The target was the heavy-metal-associated (HMA) domain-containing protein from Verrucomicrobiota, and the sequence used may represent just one domain of it. The site spanned several helices and loops, with a largely nonpolar patch bordered by charged and polar residues.

Target sequence: MNSPVLSRRFASVLCAFFLTLPLLHAEEQTGTYRLIGLSSPEREADLREVLKAVPDVALVSLDAAKAEVTLRYELEKLFPTAKPKQPPAPEKITERVSSLIGQASKNTFTVTAPSTVPADKLTKVEIPIGVLDCKACRYAAYQAVAKVDGVERATVSVTPSAVIAWIDATRTKREALEEALKKARVELLNK

The starting design was a helical minibinder of 64 residues: DRLRDEVYRLLLRYGPEYRDEIDDFIDYFERRYGRRILERFRFILENNRDGRFFYLALRDWRNR

Backbone model:
Amino acid sequence: MNSPVLSRRFASVLCAFFLTLPLLHAEEQTGTYRLIGLSSPEREADLREVLKAVPDVALVSLDAAKAEVTLRYELEKLFPTAKPKQPPAPEKITERVSSLIGQASKNTFTVTAPSTVPADKLTKVEIPIGVLDCKACRYAAYQAVAKVDGVERATVSVTPSAVIAWIDATRTKREALEEALKKARVELLNK
Amino acid sequence: DRLRDEVYRLLLRYGPEYRDEIDDFIDYFERRYGRRILERFRFILENNRDGRFFYLALRDWRNR
């Protein structure tokens, strides 16, 4: 009876045992998403509270400067009626995560695919506006600008009272943002 | 005051648990910014997707 062969057989069994532990987490993964709704720094705390109410999605990190969030989840829990070993398309995952966050936040937070535009290629635009110490007014102004194609990030400043946006200048410009604000009946300050 | 009553009803729709805060909320913003703010509140509140942020505003108002 060959002792080296027996030792290799026991080692193979142990290796197979350790390989099964990673498979218990095979469907757990992370995704990085563009965060919609991060209109000012206090919204970071709001996001953390929202995610406590979404047990199927865990916050890994928030990059507030880029308005990006990294989340951890299990596909089986996101898609409980789907077959767990047939992973959904990335777009379906984004839609599902956005829906869960939206439901928990009354759609004050959603996510989309990450931006492909480098931060150093964005142009900063600042548009003075009136009336900012109402949270709903701040977010309505933010939302009007954030929906414009070519706006990669936006925030509302109180001092000075303004909408600040980082735009892809090949896709949009200040005038488009001003028109979106006017359409939303945001007061533009006359300067 | 029809504009104020309409704003009150719309705020109550989005934040019924903050009923006791609504009158003080309206009075504060109208005193500070005049009637124009109530016209803007009504416009935002009539857009169901944007009006929901008044729930958060009323919550924060209670907690200030």

All structures and outcomes described here came from computational prediction, and none was checked by experiment.

In the starting model, the binder's second helix lay against target Asp133 and Cys134, and its third against target Cys137, Ala140, Ala184 and Arg185. The fourth ran past target Lys135, Ala136, Tyr139 and the loop from Lys106 to Thr108. Each mutant was made from the best design up to that point, called the parent, and compared with it.

## Mutant 1: positions 53 and 60

Two mutations were made in the binder's fourth helix: phenylalanine 53 to alanine and aspartate 60 to glutamine. Phe53 had rested against target Thr108, Ala136 and Tyr139, while Asp60 had formed a salt bridge with target Lys135.

The pair was predicted to be deleterious and was dropped. Ala53 still reached Ala136 and Tyr139 but not Thr108, Gln60 only grazed Lys135, and polar contacts rearranged elsewhere. Losing either the ring or the charge pair could have been responsible.

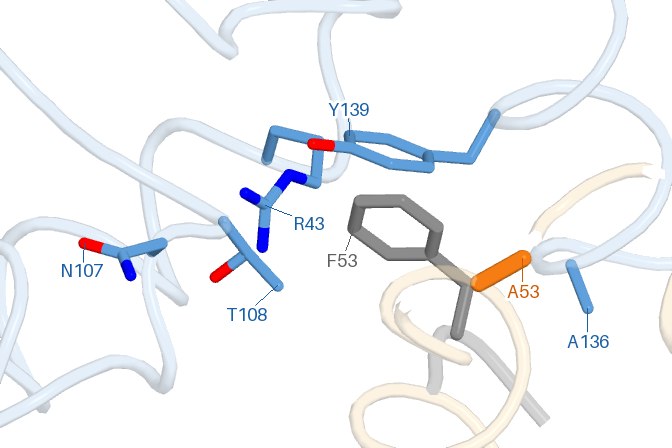
Binder phenylalanine 53 to alanine, with the old side chain in gray, the new one in orange, and target residues including Thr108, Ala136 and Tyr139 in blue. Each close-up shows one of several predicted models, with close polar atoms joined by dashes; the description keeps to bonds found in a majority of the models.

## Mutant 2: position 53

The sole mutation was phenylalanine 53 to aspartate, replacing the binder ring that lay against target Thr108, Ala136 and Tyr139.

This was predicted to be strongly harmful, and the binder could no longer be placed reliably on the target. A short, charged side chain was probably a poor match for this nonpolar surface, since burying a carboxylate strips away its water at considerable cost.

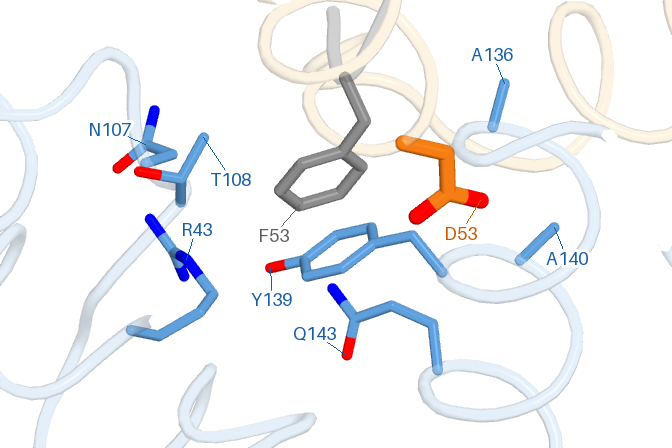
Binder phenylalanine 53 to aspartate, shown with target Thr108, Ala136, Tyr139 and Ala140.

## Mutant 3: positions 50 and 56

This mutant combined aspartate 50 to serine, in a binder loop, with leucine 56 to aspartate, in the fourth helix. Asp50 had brushed target Gln143, and Leu56 had made light contact with target Arg43, Thr108 and Lys135.

The parent was kept, as the combination was predicted to be harmful. Ser50 formed a hydrogen bond with Gln143, but Asp56 found no lasting partner. Removing the nonpolar leucine may have outweighed the new bond, although the mutations were not separated.

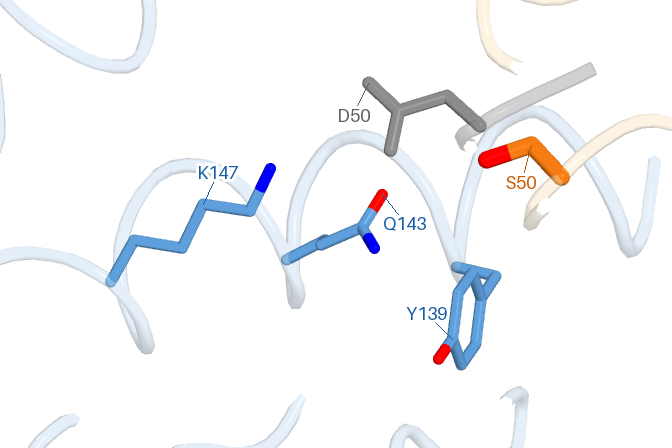
Binder aspartate 50 to serine, near target Tyr139, Gln143 and Lys147.

## Mutant 4: position 56

Here the binder carried only leucine 56 to alanine. The leucine had skimmed target Arg43, Thr108 and Lys135.

The mutation was predicted to be severely deleterious, leaving no trustworthy model of the complex. The leucine's faint contacts did not explain so large an effect. Its bulk may have filled space at the interface or helped position the fourth helix.

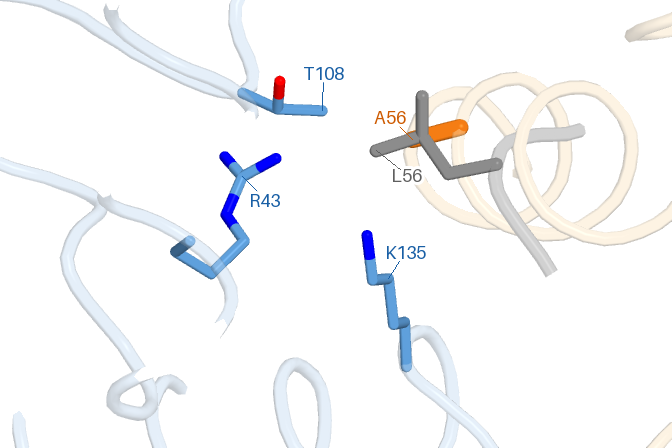
Binder leucine 56 to alanine, beside target Arg43, Thr108 and Lys135.

## Mutant 5: position 40

In the binder's third helix, the mutation was arginine 40 to glutamine. Arg40 had hydrogen-bonded to the backbone of target Ala184 and Arg185.

Glutamine was predicted to be very harmful, and no dependable binding arrangement emerged. It can donate hydrogen bonds too, but it is shorter and uncharged, so it probably could not replace arginine's hold on the target backbone.

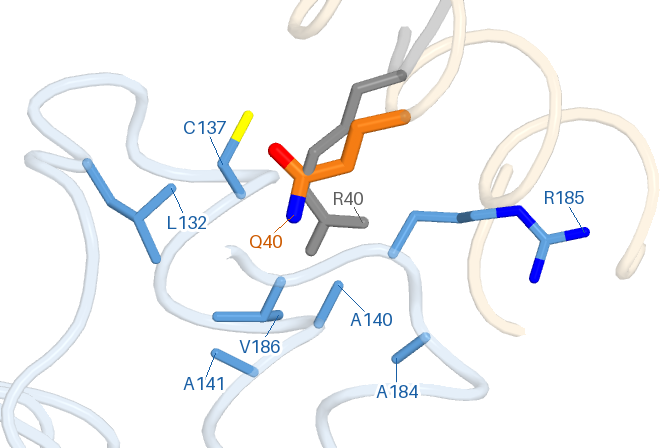
Binder arginine 40 to glutamine, with target Leu132, Cys137, Ala184 and Arg185 among the residues drawn.

## Mutant 6: position 52

Arginine 52 to asparagine altered the beginning of the binder's fourth helix. Arg52 had leaned on target Lys106 and hydrogen-bonded to the backbone of Lys106 and Asn107.

The change was predicted to be beneficial, and this mutant became the parent. Asn52 settled against target Thr108. Elsewhere, binder Tyr33 gained contact with target Cys134, binder Phe41 shifted from target Cys134 to Ala136, and polar links to target Asp133 were lost. Binder Arg42 also came near the similarly charged target Arg185. The benefit may have come from this broader reseating more than from asparagine's own contact.

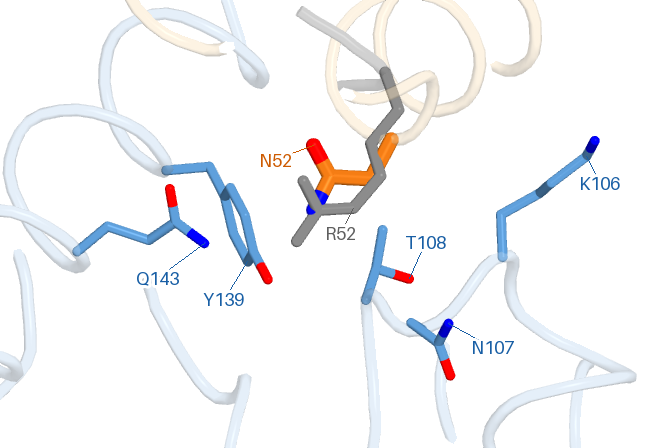
Binder arginine 52 to asparagine, next to target Lys106, Asn107 and Thr108.

## Mutant 7: positions 42, 52 and 63

Three binder mutations came together: arginine 42 to leucine in the third helix, and asparagine 52 to arginine and asparagine 63 to arginine in the fourth. Arg42 had sat near target Arg185, Asn52 had touched target Thr108, and Asn63 had lacked a consistent partner.

Together they were predicted to be helpful, and all were carried forward. Leu42 made no lasting contact, while Arg63 approached the positive charge of target Lys135. The restored Arg52 took up a different position from its original one, lying against target Thr108 and Tyr139. It hydrogen-bonded to target Gln143, as did binder Asn48. Relief of repulsion at Arg185 was a plausible contributor, but no single mutation could be credited.

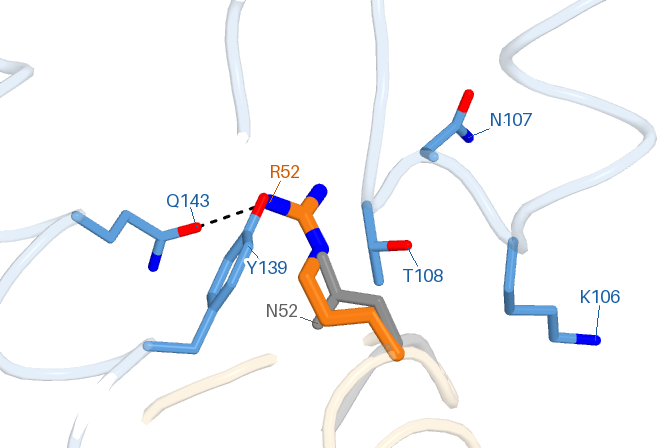
Binder asparagine 52 to arginine, shown with target Thr108, Tyr139 and Gln143.

## Mutant 8: positions 37 and 59

Isoleucine 37 to threonine, in the binder's third helix, was paired with arginine 59 to aspartate, in the fourth. Ile37 had touched target Cys134. Arg59 had formed salt bridges with target Asp46 and Glu49 while lying close to the positive target residues Arg43 and Lys135.

This mutant was predicted to be beneficial and replaced the parent. Thr37 kept the contact with Cys134, and Asp59 formed a salt bridge with Lys135, though it now shared a charge with nearby Asp46. Pairing with Lys135 may have mattered more than pairing with the acidic residues, but a contribution from threonine could not be excluded.

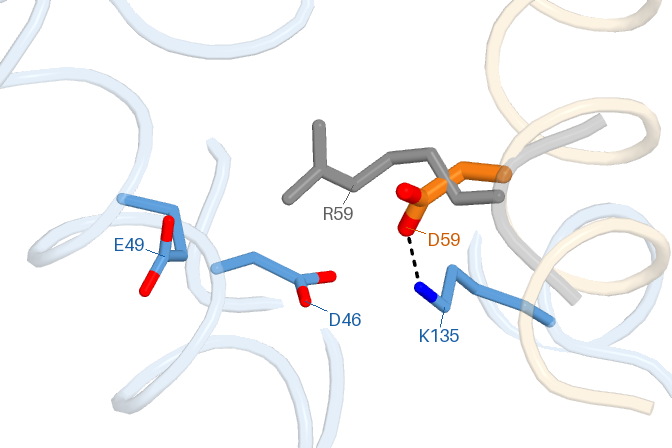
Binder arginine 59 to aspartate, among target Asp46, Glu49 and Lys135.

## Mutant 9: positions 11 and 53

The binder mutations were leucine 11 to alanine and phenylalanine 53 to tyrosine. Leu11, in the first helix, had made no regular contact with the target, whereas Phe53 had covered target Ala136, Tyr139 and Ala140.

The effect was predicted to be neutral, so the parent stayed. Ala11 likewise had no partner, and Tyr53 met Tyr139 and Ala140. Binder Asn48 and Arg52 lost their hydrogen bonds to target Gln143. Keeping an aromatic ring probably preserved the packing that mattered.

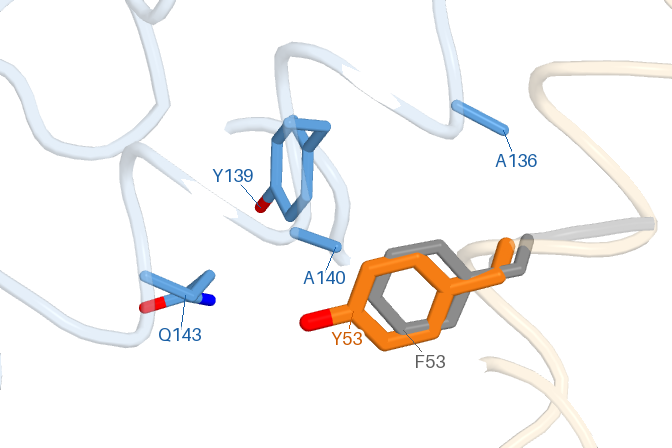
Binder phenylalanine 53 to tyrosine, beside target Ala136, Tyr139, Ala140 and Gln143.

## Mutant 10: positions 37, 52 and 53

This binder carried threonine 37 to serine, arginine 52 to isoleucine and phenylalanine 53 to leucine. Thr37 had touched target Cys134, and Arg52 had lain along target Asn107 and Thr108 while bonding to Gln143. Phe53 had rested on target Ala136, Tyr139 and Ala140.

The set was predicted to be highly deleterious. Ser37 lost its hold on Cys134, Ile52 touched Asn107, Thr108 and Tyr139 without bonding to Gln143, and Leu53 no longer reached Ala136. Binder Phe41 and Tyr55 also lost contacts. Shrinking several side chains at once probably loosened the interface, with the share of each unknown.

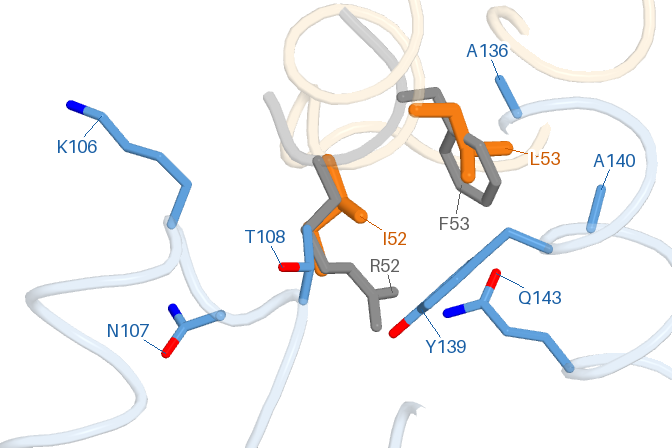
Binder arginine 52 to isoleucine and phenylalanine 53 to leucine, near target Asn107, Thr108, Ala136, Tyr139 and Ala140.

## Mutant 11: position 53

Phenylalanine 53 to tyrosine was made alone, adding a hydroxyl to the binder ring that covered target Ala136, Tyr139 and Ala140.

The substitution was predicted to be harmless, but it offered no gain and was not kept. Tyr53 touched the same residues, supporting the idea that either ring suited this patch. The hydrogen bonds from binder Asn48 and Arg52 to target Gln143 disappeared again, which suggested that they were dispensable.

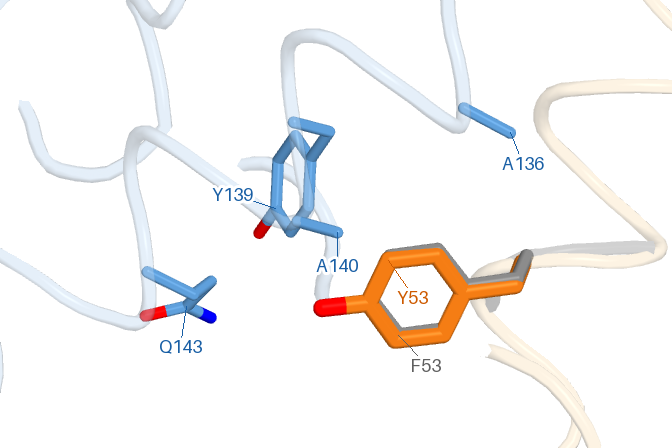
Binder phenylalanine 53 to tyrosine, with target Ala136, Tyr139, Ala140 and Gln143 around it.

## Mutant 12: position 55

Tyrosine 55 to alanine removed a ring from the binder's fourth helix that had lain against target Ser105, Lys106 and Thr108.

The truncation was predicted to be neutral, and the parent was retained. Ala55 kept contact only with Lys106. The ring's packing along this stretch of the target apparently added little.

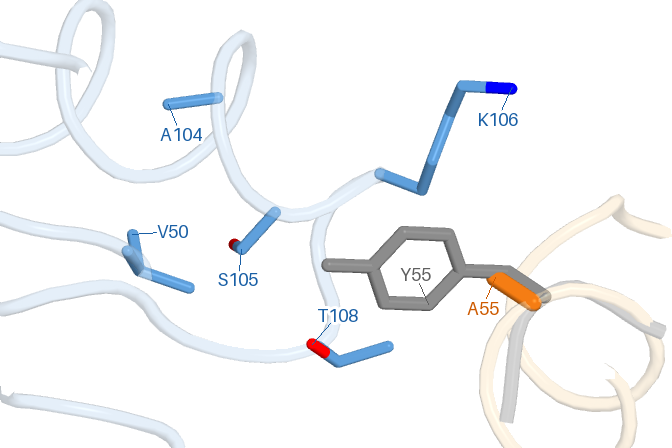
Binder tyrosine 55 to alanine, alongside target Ser105, Lys106 and Thr108.

## Mutant 13: positions 40, 41 and 55

The binder received arginine 40 to glutamate, phenylalanine 41 to valine and tyrosine 55 to phenylalanine. Arg40 had stretched across target Leu132 and Cys137 and bonded to the backbone of Arg185. Phe41 had touched target Ala136, and Tyr55 had met target Ser105, Lys106 and Thr108.

These mutations were predicted to be severely harmful. Neither Glu40 nor Val41 stayed in contact with the target, and Phe55 reached only Lys106. Because position 55 had tolerated alanine, the other mutations were the likelier causes. Glutamate's side chain cannot normally donate a hydrogen bond to a backbone carbonyl, and the outcome echoed the earlier loss of Arg40, although the smaller valine may have added to the damage.

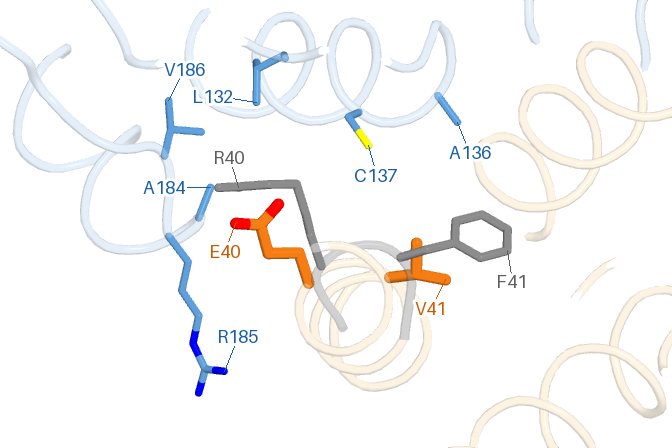
Binder arginine 40 to glutamate and phenylalanine 41 to valine, near target Leu132, Ala136, Cys137 and Arg185.

## Mutant 14: positions 44 and 48

Isoleucine 44 to leucine, in the binder's third helix, accompanied asparagine 48 to leucine, in the following loop. Ile44 had sat against target Cys137 and Ala140, and Asn48 had hydrogen-bonded to target Gln143.

The double mutant was predicted to be deleterious. Leu44 kept the same partners, while Leu48 merely brushed Ala140. The bonds to Gln143 were lost, along with the bond from binder Asp60 to the backbone of target Lys135. Since the Gln143 bonds had been lost before without cost, the altered shape at position 44 or the weaker link to Lys135 may have mattered more.

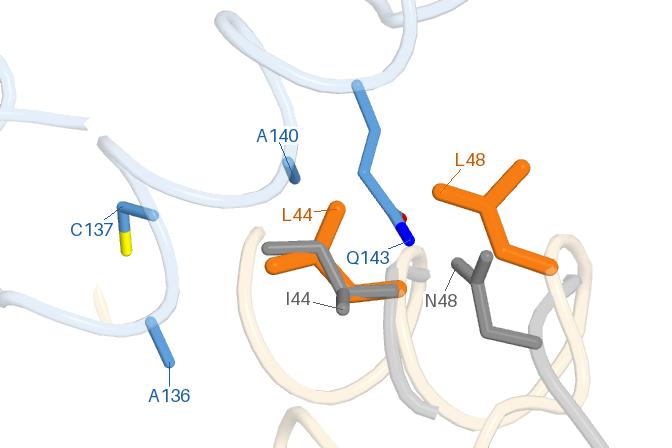
Binder isoleucine 44 to leucine and asparagine 48 to leucine, beside target Cys137, Ala140 and Gln143.

## Mutant 15: positions 33 and 44

Tyrosine 33 to serine, in the binder's second helix, was combined with isoleucine 44 to proline. Tyr33 had rested on target Asp133 and Cys134, and Ile44 on target Cys137 and Ala140.

The result was predicted to be strongly deleterious. Ser33 hydrogen-bonded to Asp133 but gave up the ring's packing, and Pro44 touched only Ala140. Binder Arg40 lost its hold on target Cys137 and Arg185. Proline lacks the backbone hydrogen needed for helical bonding and may have distorted the third helix, though its effect was not isolated.

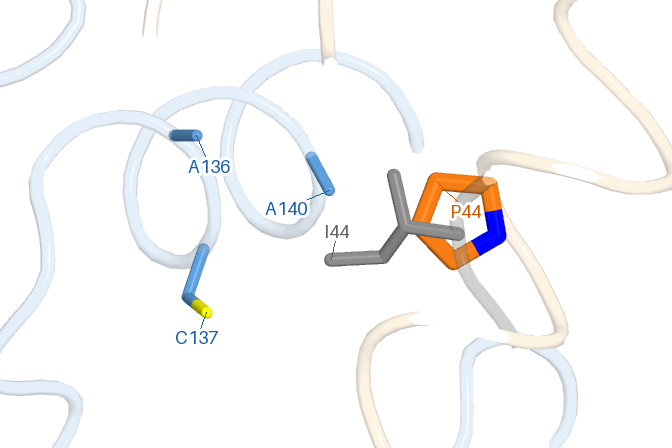
Binder isoleucine 44 to proline, shown with target Ala136, Cys137 and Ala140.

## The final design

The best design was mutant 8: DRLRDEVYRLLLRYGPEYRDEIDDFIDYFERRYGRRTLERFLFILENNRDGRFFYLALDDWRRR

It differed from the start by isoleucine 37 to threonine, arginine 42 to leucine, arginine 59 to aspartate and asparagine 63 to arginine, with position 52 having returned to arginine. Taken together, these mutations were predicted to be highly beneficial, and the interface was modelled with confidence.

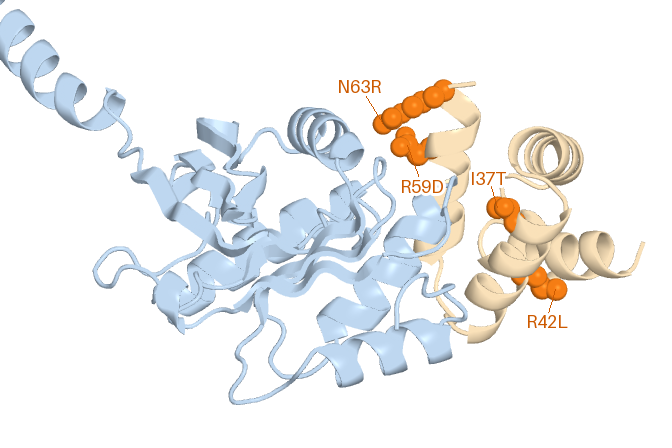
The whole final complex, with the target in pale blue, the binder in pale orange and the side chains that differed from the start as orange spheres.

## What the target wanted from a binder

The predictions favored nonpolar cover over target Ala136, Cys137, Tyr139 and Ala140. On the binder, that meant phenylalanine or tyrosine at position 53, the bulk of leucine at 56 and, less certainly, isoleucine at 44. They also favored arginine at 40, long enough to reach the backbone of target Arg185. Binder Tyr55 and the hydrogen bonds to target Gln143 appeared optional.

Evidence from combined mutations further favored acidic residues at binder positions 59 and 60 facing target Lys135, an uncharged residue at 42 near target Arg185, and aromatic rings at 33 and 41. The predictions argued against aspartate at binder position 53, a small or acidic side chain at 56, replacement of Arg40 and, probably, proline within the third helix.